A binder for this site on elongation factor P from Eubacteriales has to cover hydrophobic side chains on a set of β-strands while accommodating the charged and polar groups around them. Burying hydrocarbon is generally favorable, but stripping water from a charge is costly unless a partner takes its place.

The target sequence was: MDNDTYEQFPIRGDIIGDNVRFLKEGTICQVVSHQGEIFLVELPIKVELLVTVCEPAVKGDTATNATKLATVETGAEIRVPLFINQDDVIRIDTRDGQYEERVRN

The starting design, a minibinder of 94 residues, was: SLRRRKITNVMRKIVKGGKKIVKEFPDNKAYRQDLDHYERVLYLLEDPTFDLEFNKDLIEQFMNAVKYRLEKNSAPTAKKIIRLIDEFISLLRQ

Every structure and outcome below was computed, and none was measured at the bench. The binder met the target through its second and third helices and the loop between them. Each trial made one or two swaps in the working design, the best variant up to that point.

## Trial 1: H37F and F50N

With H37F and F50N, predicted affinity fell sharply. Binder H37 had hydrogen-bonded to the backbone of target I15 and rested on target L40, while binder F50 had covered target V32 and H34. Phenylalanine cannot make that bond, and asparagine offers little nonpolar surface. Either loss could have mattered, but the variant could not be placed reliably on the target.

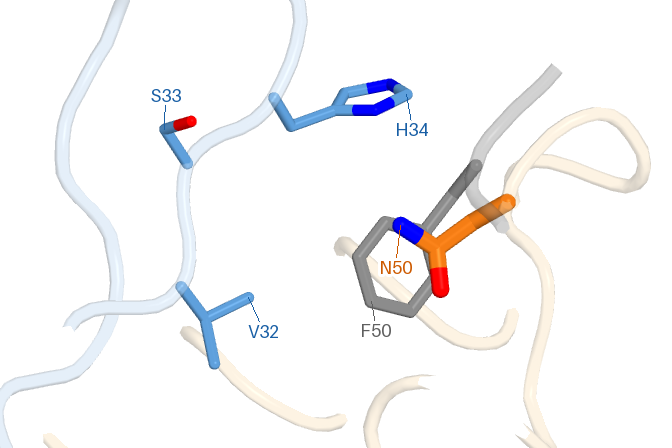
The F50N swap beside target V32, S33 and H34, with the old side chain gray, the new one orange and target residues blue. In every panel, a dashed line is a polar contact in that particular model; the description keeps to bonds found in a majority of the models.

## Trial 2: L44W and D47L

The L44W and D47L variant was a far weaker predicted binder than the working design. Binder L44 had lain against target H34 and F39, and binder D47 had hydrogen-bonded to the same histidine. No dependable complex emerged, so crowding by tryptophan and loss of the polar partner remained possibilities only.

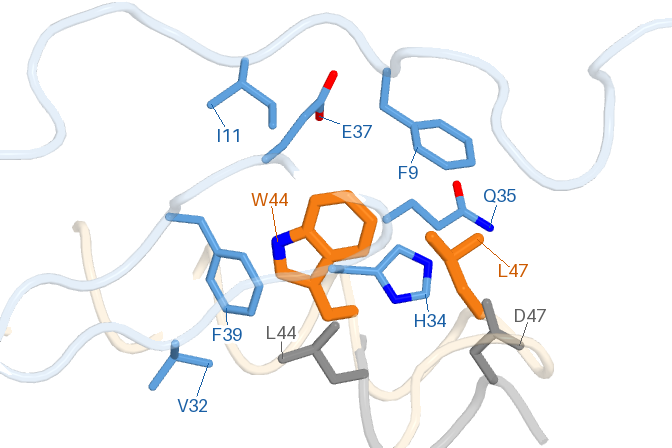
The L44W and D47L swaps among target residues including V32, H34, Q35 and F39.

## Trial 3: Q33N and F54T

With Q33N and F54T in place, the binder was predicted to roughly match the working design. Binder Q33 had only grazed target G17 and D18, and asparagine similarly brushed target D14, I16 and G17. Threonine gave up the contact of binder F54 with target N3, which apparently contributed little.

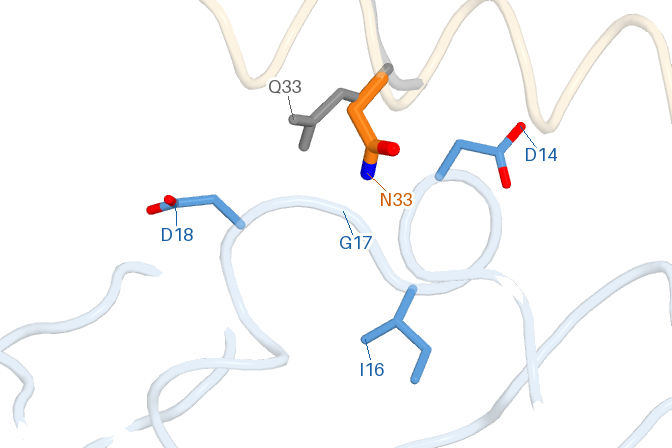
The Q33N swap near target D14, I16, G17 and D18.

## Trial 4: F50S and N55S

After F50S and N55S, computed affinity dropped steeply. Binder S55 still touched target V32, but binder S50 lost that valine and kept only target H34. Elsewhere, binder I59 reached target L40, and binder Q61 lost its hydrogen bond to target E42. The small serines probably covered the strand surface poorly, although their effects could not be separated.

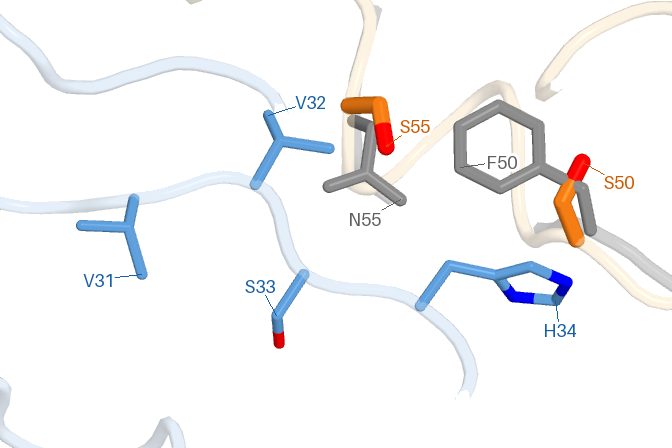
The F50S and N55S swaps beside target V31, V32, S33 and H34.

## Trial 5: F50H and K72R

The F50H and K72R variant was modelled as a weaker binder than the working design. The more polar histidine stayed against target H34 but left target V32. Arginine kept the charge of binder K72, yet the salt bridge to target D96 dwindled to a glancing contact. A new hydrogen bond from binder N55 to the backbone of target S33 evidently did not compensate.

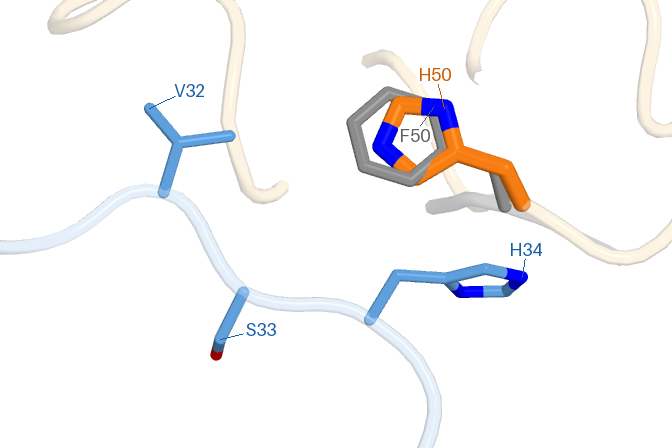
The F50H swap beside target V32, S33 and H34.

## Trial 6: F62W

Carrying F62W, the binder was expected to perform about as well as the working design. Both rings rested on target L40, suggesting that this position on helix 3 had room for a larger side chain but gained nothing from it.

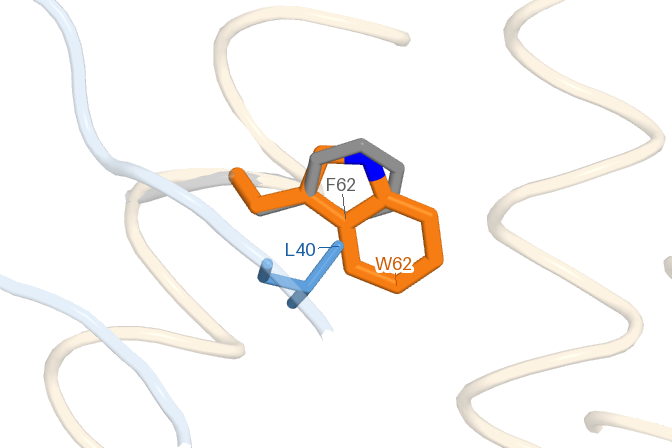
The F62W swap beside target L40.

## Trial 7: Q33V and F62I

With Q33V and F62I, predicted affinity stayed about level. Valine settled against target G17, while isoleucine kept target L40 and also touched target E42. Binder Q61 lost its hydrogen bond to that glutamate. An aromatic ring therefore seemed unnecessary at binder position 62.

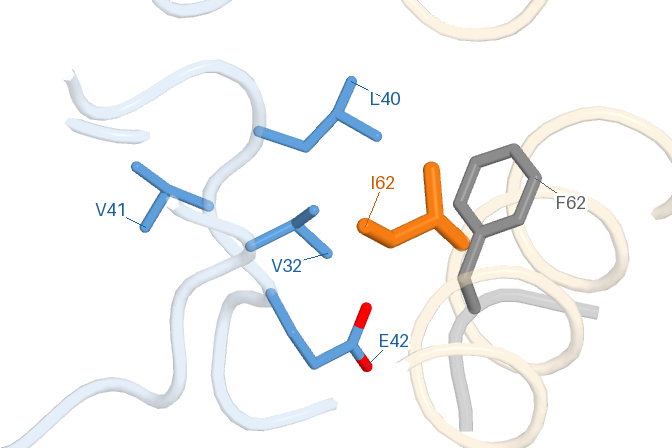
The F62I swap near target V32, L40, V41 and E42.

## Trial 8: R40N and F54R

The R40N and F54R variant differed little from the working design in computed binding. Asparagine preserved the contact with target F39 and added a hydrogen bond to its backbone. Binder position 54 traded contact with target N3 for a salt bridge to target D2. The new polar bonds may only have repaid the cost of displacing water.

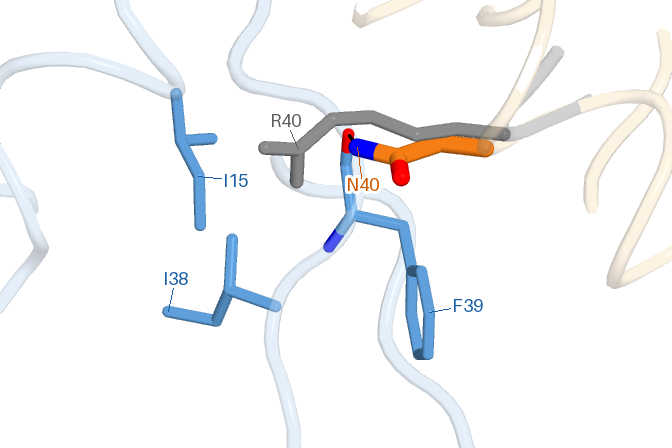
The R40N swap near target I15, I38 and F39.

## Trial 9: Y68D

With Y68D in place, the binder was predicted to fall far short of the working design. Binder Y68 had lain against target R95 and D96, and the variant had no trustworthy placement. Aspartate removed a broad ring and may also have been repelled by target D93 and D96.

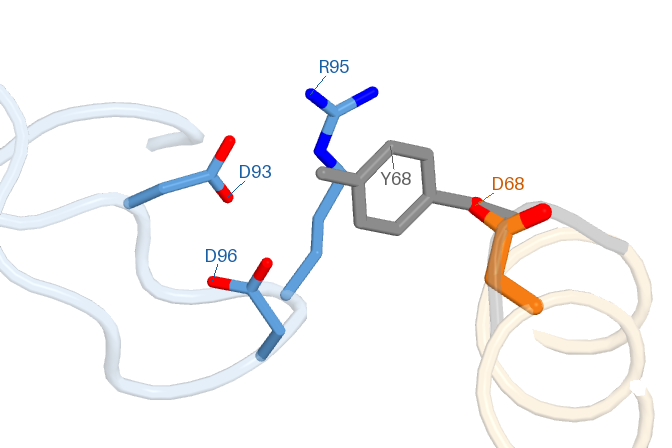
The Y68D swap near target D93, R95 and D96.

## Trial 10: L58N and K72N

After L58N and K72N, modelled affinity hardly moved. Binder L58 had contacted target Q30, V31, V32 and E42; asparagine instead hydrogen-bonded to the backbone of target V31. The salt bridge to target D96 disappeared, as did the bond from binder Q61 to target E42. Binder N55 gained a bond to the backbone of target S33 and binder I59 reached target V32, possibly offsetting those losses.

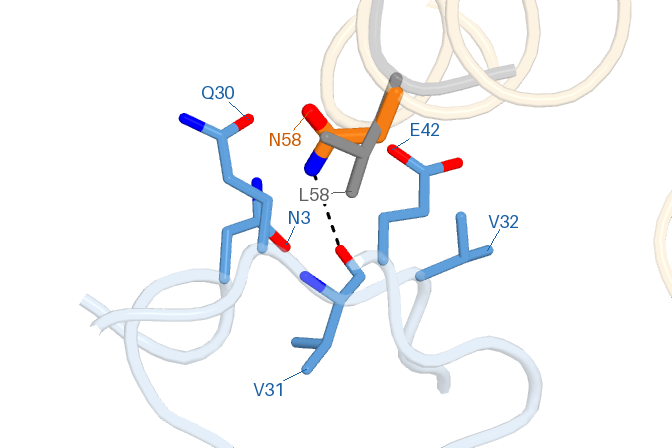
The L58N swap near target Q30, V31, V32 and E42.

## Trial 11: L58H

The L58H variant was predicted to bind much like the working design, which was still the starting sequence. Histidine retained target Q30 and V32, lost target V31 and hydrogen-bonded to target E42. Exchanging some packing for a polar bond appeared to be an even trade.

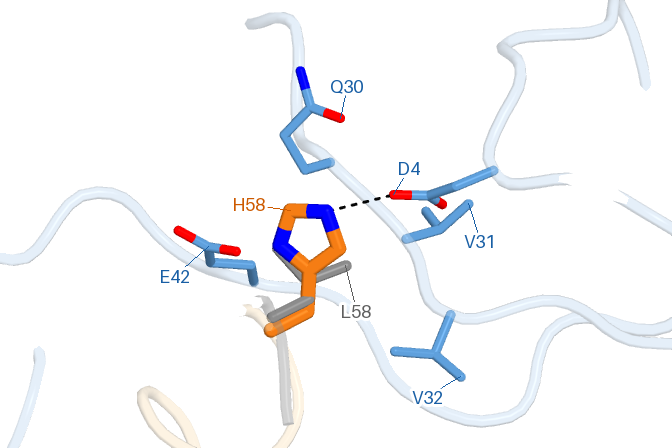
The L58H swap near target Q30, V31, V32 and E42.

## Trial 12: L58V

With L58V in place, the binder outperformed the working design in predicted binding, and the swap was carried forward. Valine touched target Q30, V31, V32 and E42, just as leucine had, so the contacts did not explain the gain. The shorter side chain may simply have fitted more comfortably.

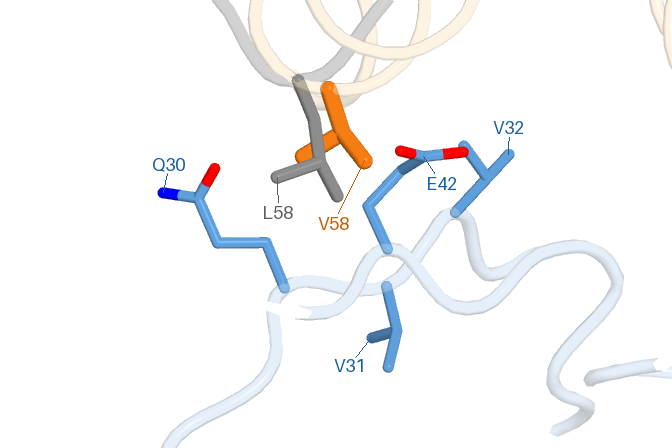
The L58V swap beside target Q30, V31, V32 and E42.

## Trial 13: L44V and F50Y

On adding L44V and F50Y, computed affinity decreased greatly. No reliable arrangement of the complex was obtained. Valine may have been too short to reach target H34 and F39 as binder L44 had, or the tyrosine hydroxyl may have been unwelcome beside target V32 and H34.

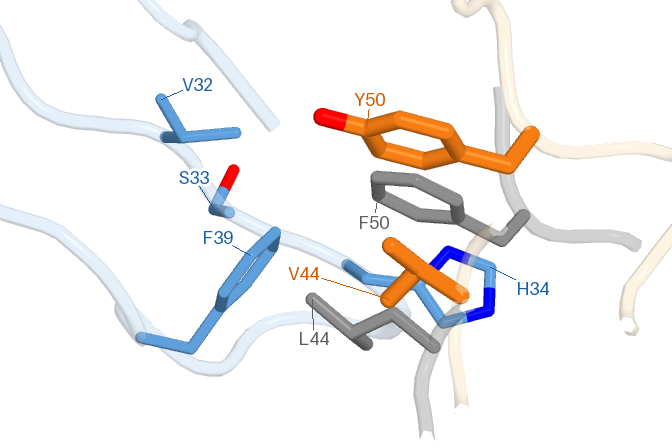
The F50Y and L44V swaps near target V32, S33, H34 and F39.

## Trial 14: K29R and V66S

The K29R and V66S variant was a stronger predicted binder than the working design and replaced it. Binder K29 had made no lasting contact, whereas arginine formed a salt bridge with target D18. Binder Q33 now touched and hydrogen-bonded to that aspartate too, and binder K72 added packing against target D96. Binder position 66 had no persistent target contact before or after. The contacts thus pointed to arginine, with its longer reach, but neither swap was tested alone.

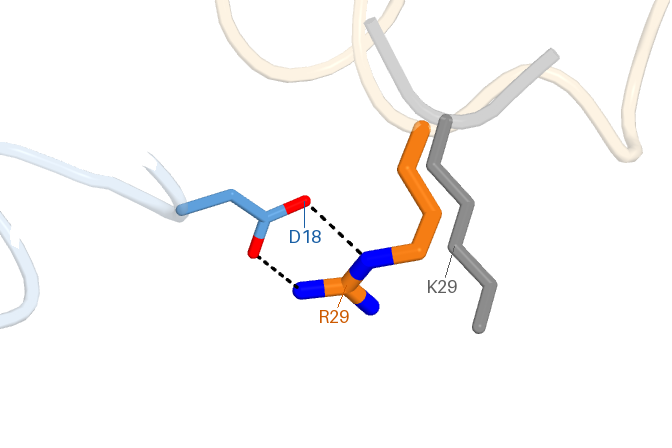
The K29R swap beside target D18.

## Trial 15: A65S

Carrying A65S, the binder was computed to be about equal to the working design, and the swap was not adopted. Alanine and serine both sat against target R95, and the added hydroxyl found no hydrogen-bond partner on the target.

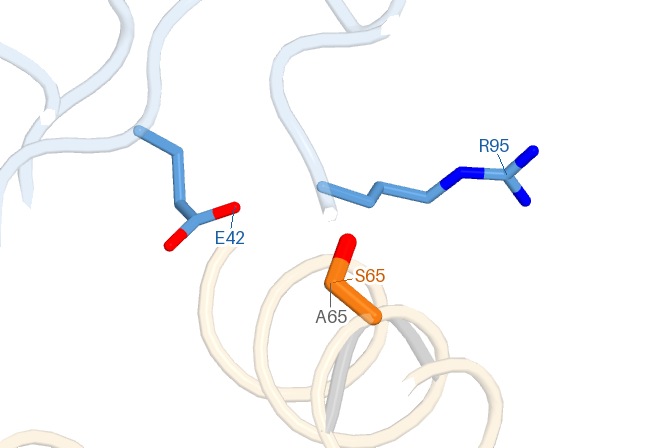
The A65S swap near target E42 and R95, with the old binder laid onto the new pose.

## Trial 16: Y68Q

With Y68Q, expected affinity fell sharply. Glutamine touched and hydrogen-bonded to target R95 but no longer covered target D96, and binder Q33 lost its bond to the backbone of target D18. Since a neutral replacement fared badly, as aspartate had, loss of the tyrosine ring was a likelier common cause than charge.

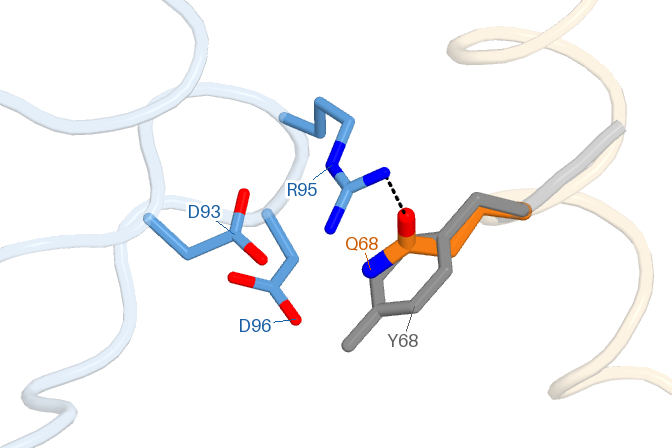
The Y68Q swap near target D93, R95 and D96.

## Trial 17: H37K and A65S

The H37K and A65S variant was modelled as a stronger binder than the working design, and both swaps were kept. Lysine gave up the hydrogen bond to the backbone of target I15, stayed against target L40 and formed a salt bridge with target E42. Binder T49 gained a hydrogen bond to target Q35, while binder V58 lost contact with target V31 and E42. Serine again rested on target R95. Because A65S alone had changed little, the gain probably came from lysine, whose hydrocarbon stem and charged tip suit a leucine lying beside a glutamate.

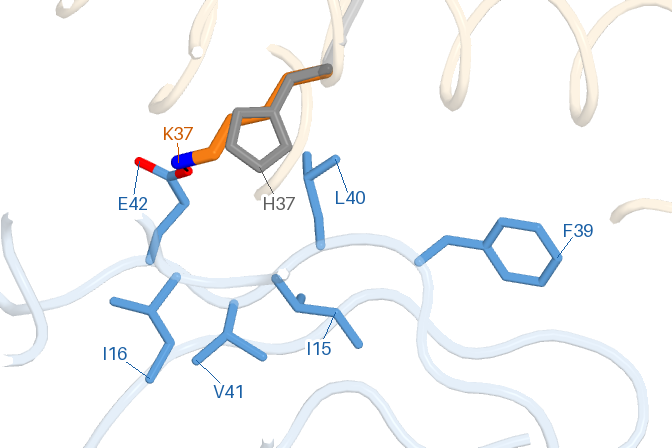
The H37K swap among target residues including I15, F39, L40 and E42.

## Trial 18: F50A and K72G

With F50A and K72G in place, the binder was predicted to underperform the working design. Alanine kept target H34 but lost target V32, and glycine, which also tends to destabilize helices, abandoned target D96. Binder R40 withdrew from target I15 and F39, and binder T49 from target Q35. These losses apparently outweighed new contacts from binder N55 to the backbone of target S33 and from binder V58 to target V31.

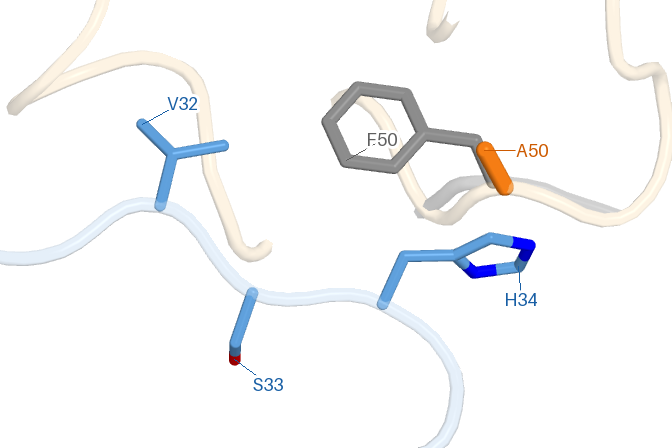
The F50A swap beside target V32, S33 and H34.

## Trial 19: F54N

After F54N, predicted affinity was essentially unchanged, and the working design stood. Binder F54 had touched target N3 and shared a backbone hydrogen bond with it, whereas asparagine made no stable contact. As with threonine and arginine here, the result suggested that the target's N-terminus offered little purchase.

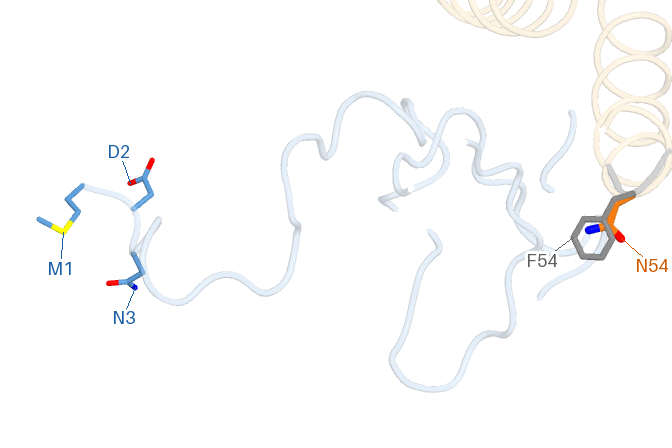
The F54N swap near target M1, D2 and N3.

## The design and its site

The best design combined K29R, H37K, L58V, A65S and V66S. It ranked far above the start in predicted binding, and its interface was modelled with confidence.

Its sequence was: SLRRRKITNVMRKIVKGGKKIVKEFPDNRAYRQDLDKYERVLYLLEDPTFDLEFNKDVIEQFMNSSKYRLEKNSAPTAKKIIRLIDEFISLLRQ

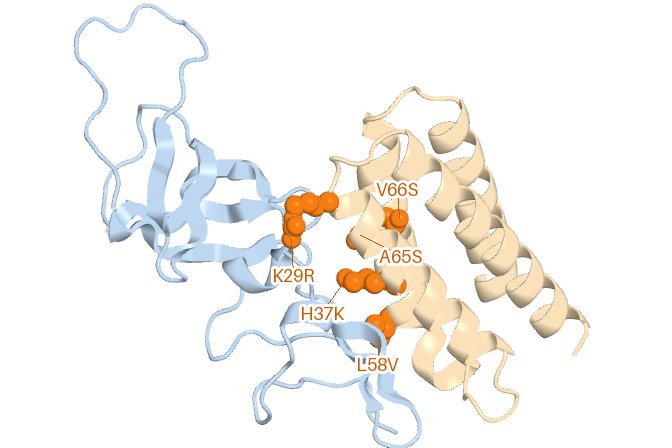
The whole final complex, with the target pale blue, the binder pale orange and side chains that differ from the start as orange spheres.

The predictions favored a binder that covered the target's strands with nonpolar groups and met the neighboring acids with long, positive side chains. Binder L44 and F50 covered target V32, H34 and F39, with binder D47 hydrogen-bonding to the histidine. Every variant altering these positions ranked lower, although each carried two swaps. The clearest single requirement was binder Y68, whose broad ring lay against target R95 and D96. The favored charges were arginine at binder position 29, facing target D18, and lysine at 37, facing target L40 and E42.

Other binder positions were more forgiving. Position 58 did best with a compact valine but tolerated polar residues, 62 accepted aromatic or aliphatic hydrophobes, and 33, 40 and 54 changed with little effect. The predictions argued against replacing binder Y68 with a smaller polar residue, shrinking F50 or making it more polar, and disturbing the L44 and D47 pair around target H34. Where the packing of binder F50 or Y68 was lost, a new hydrogen bond did not restore predicted binding.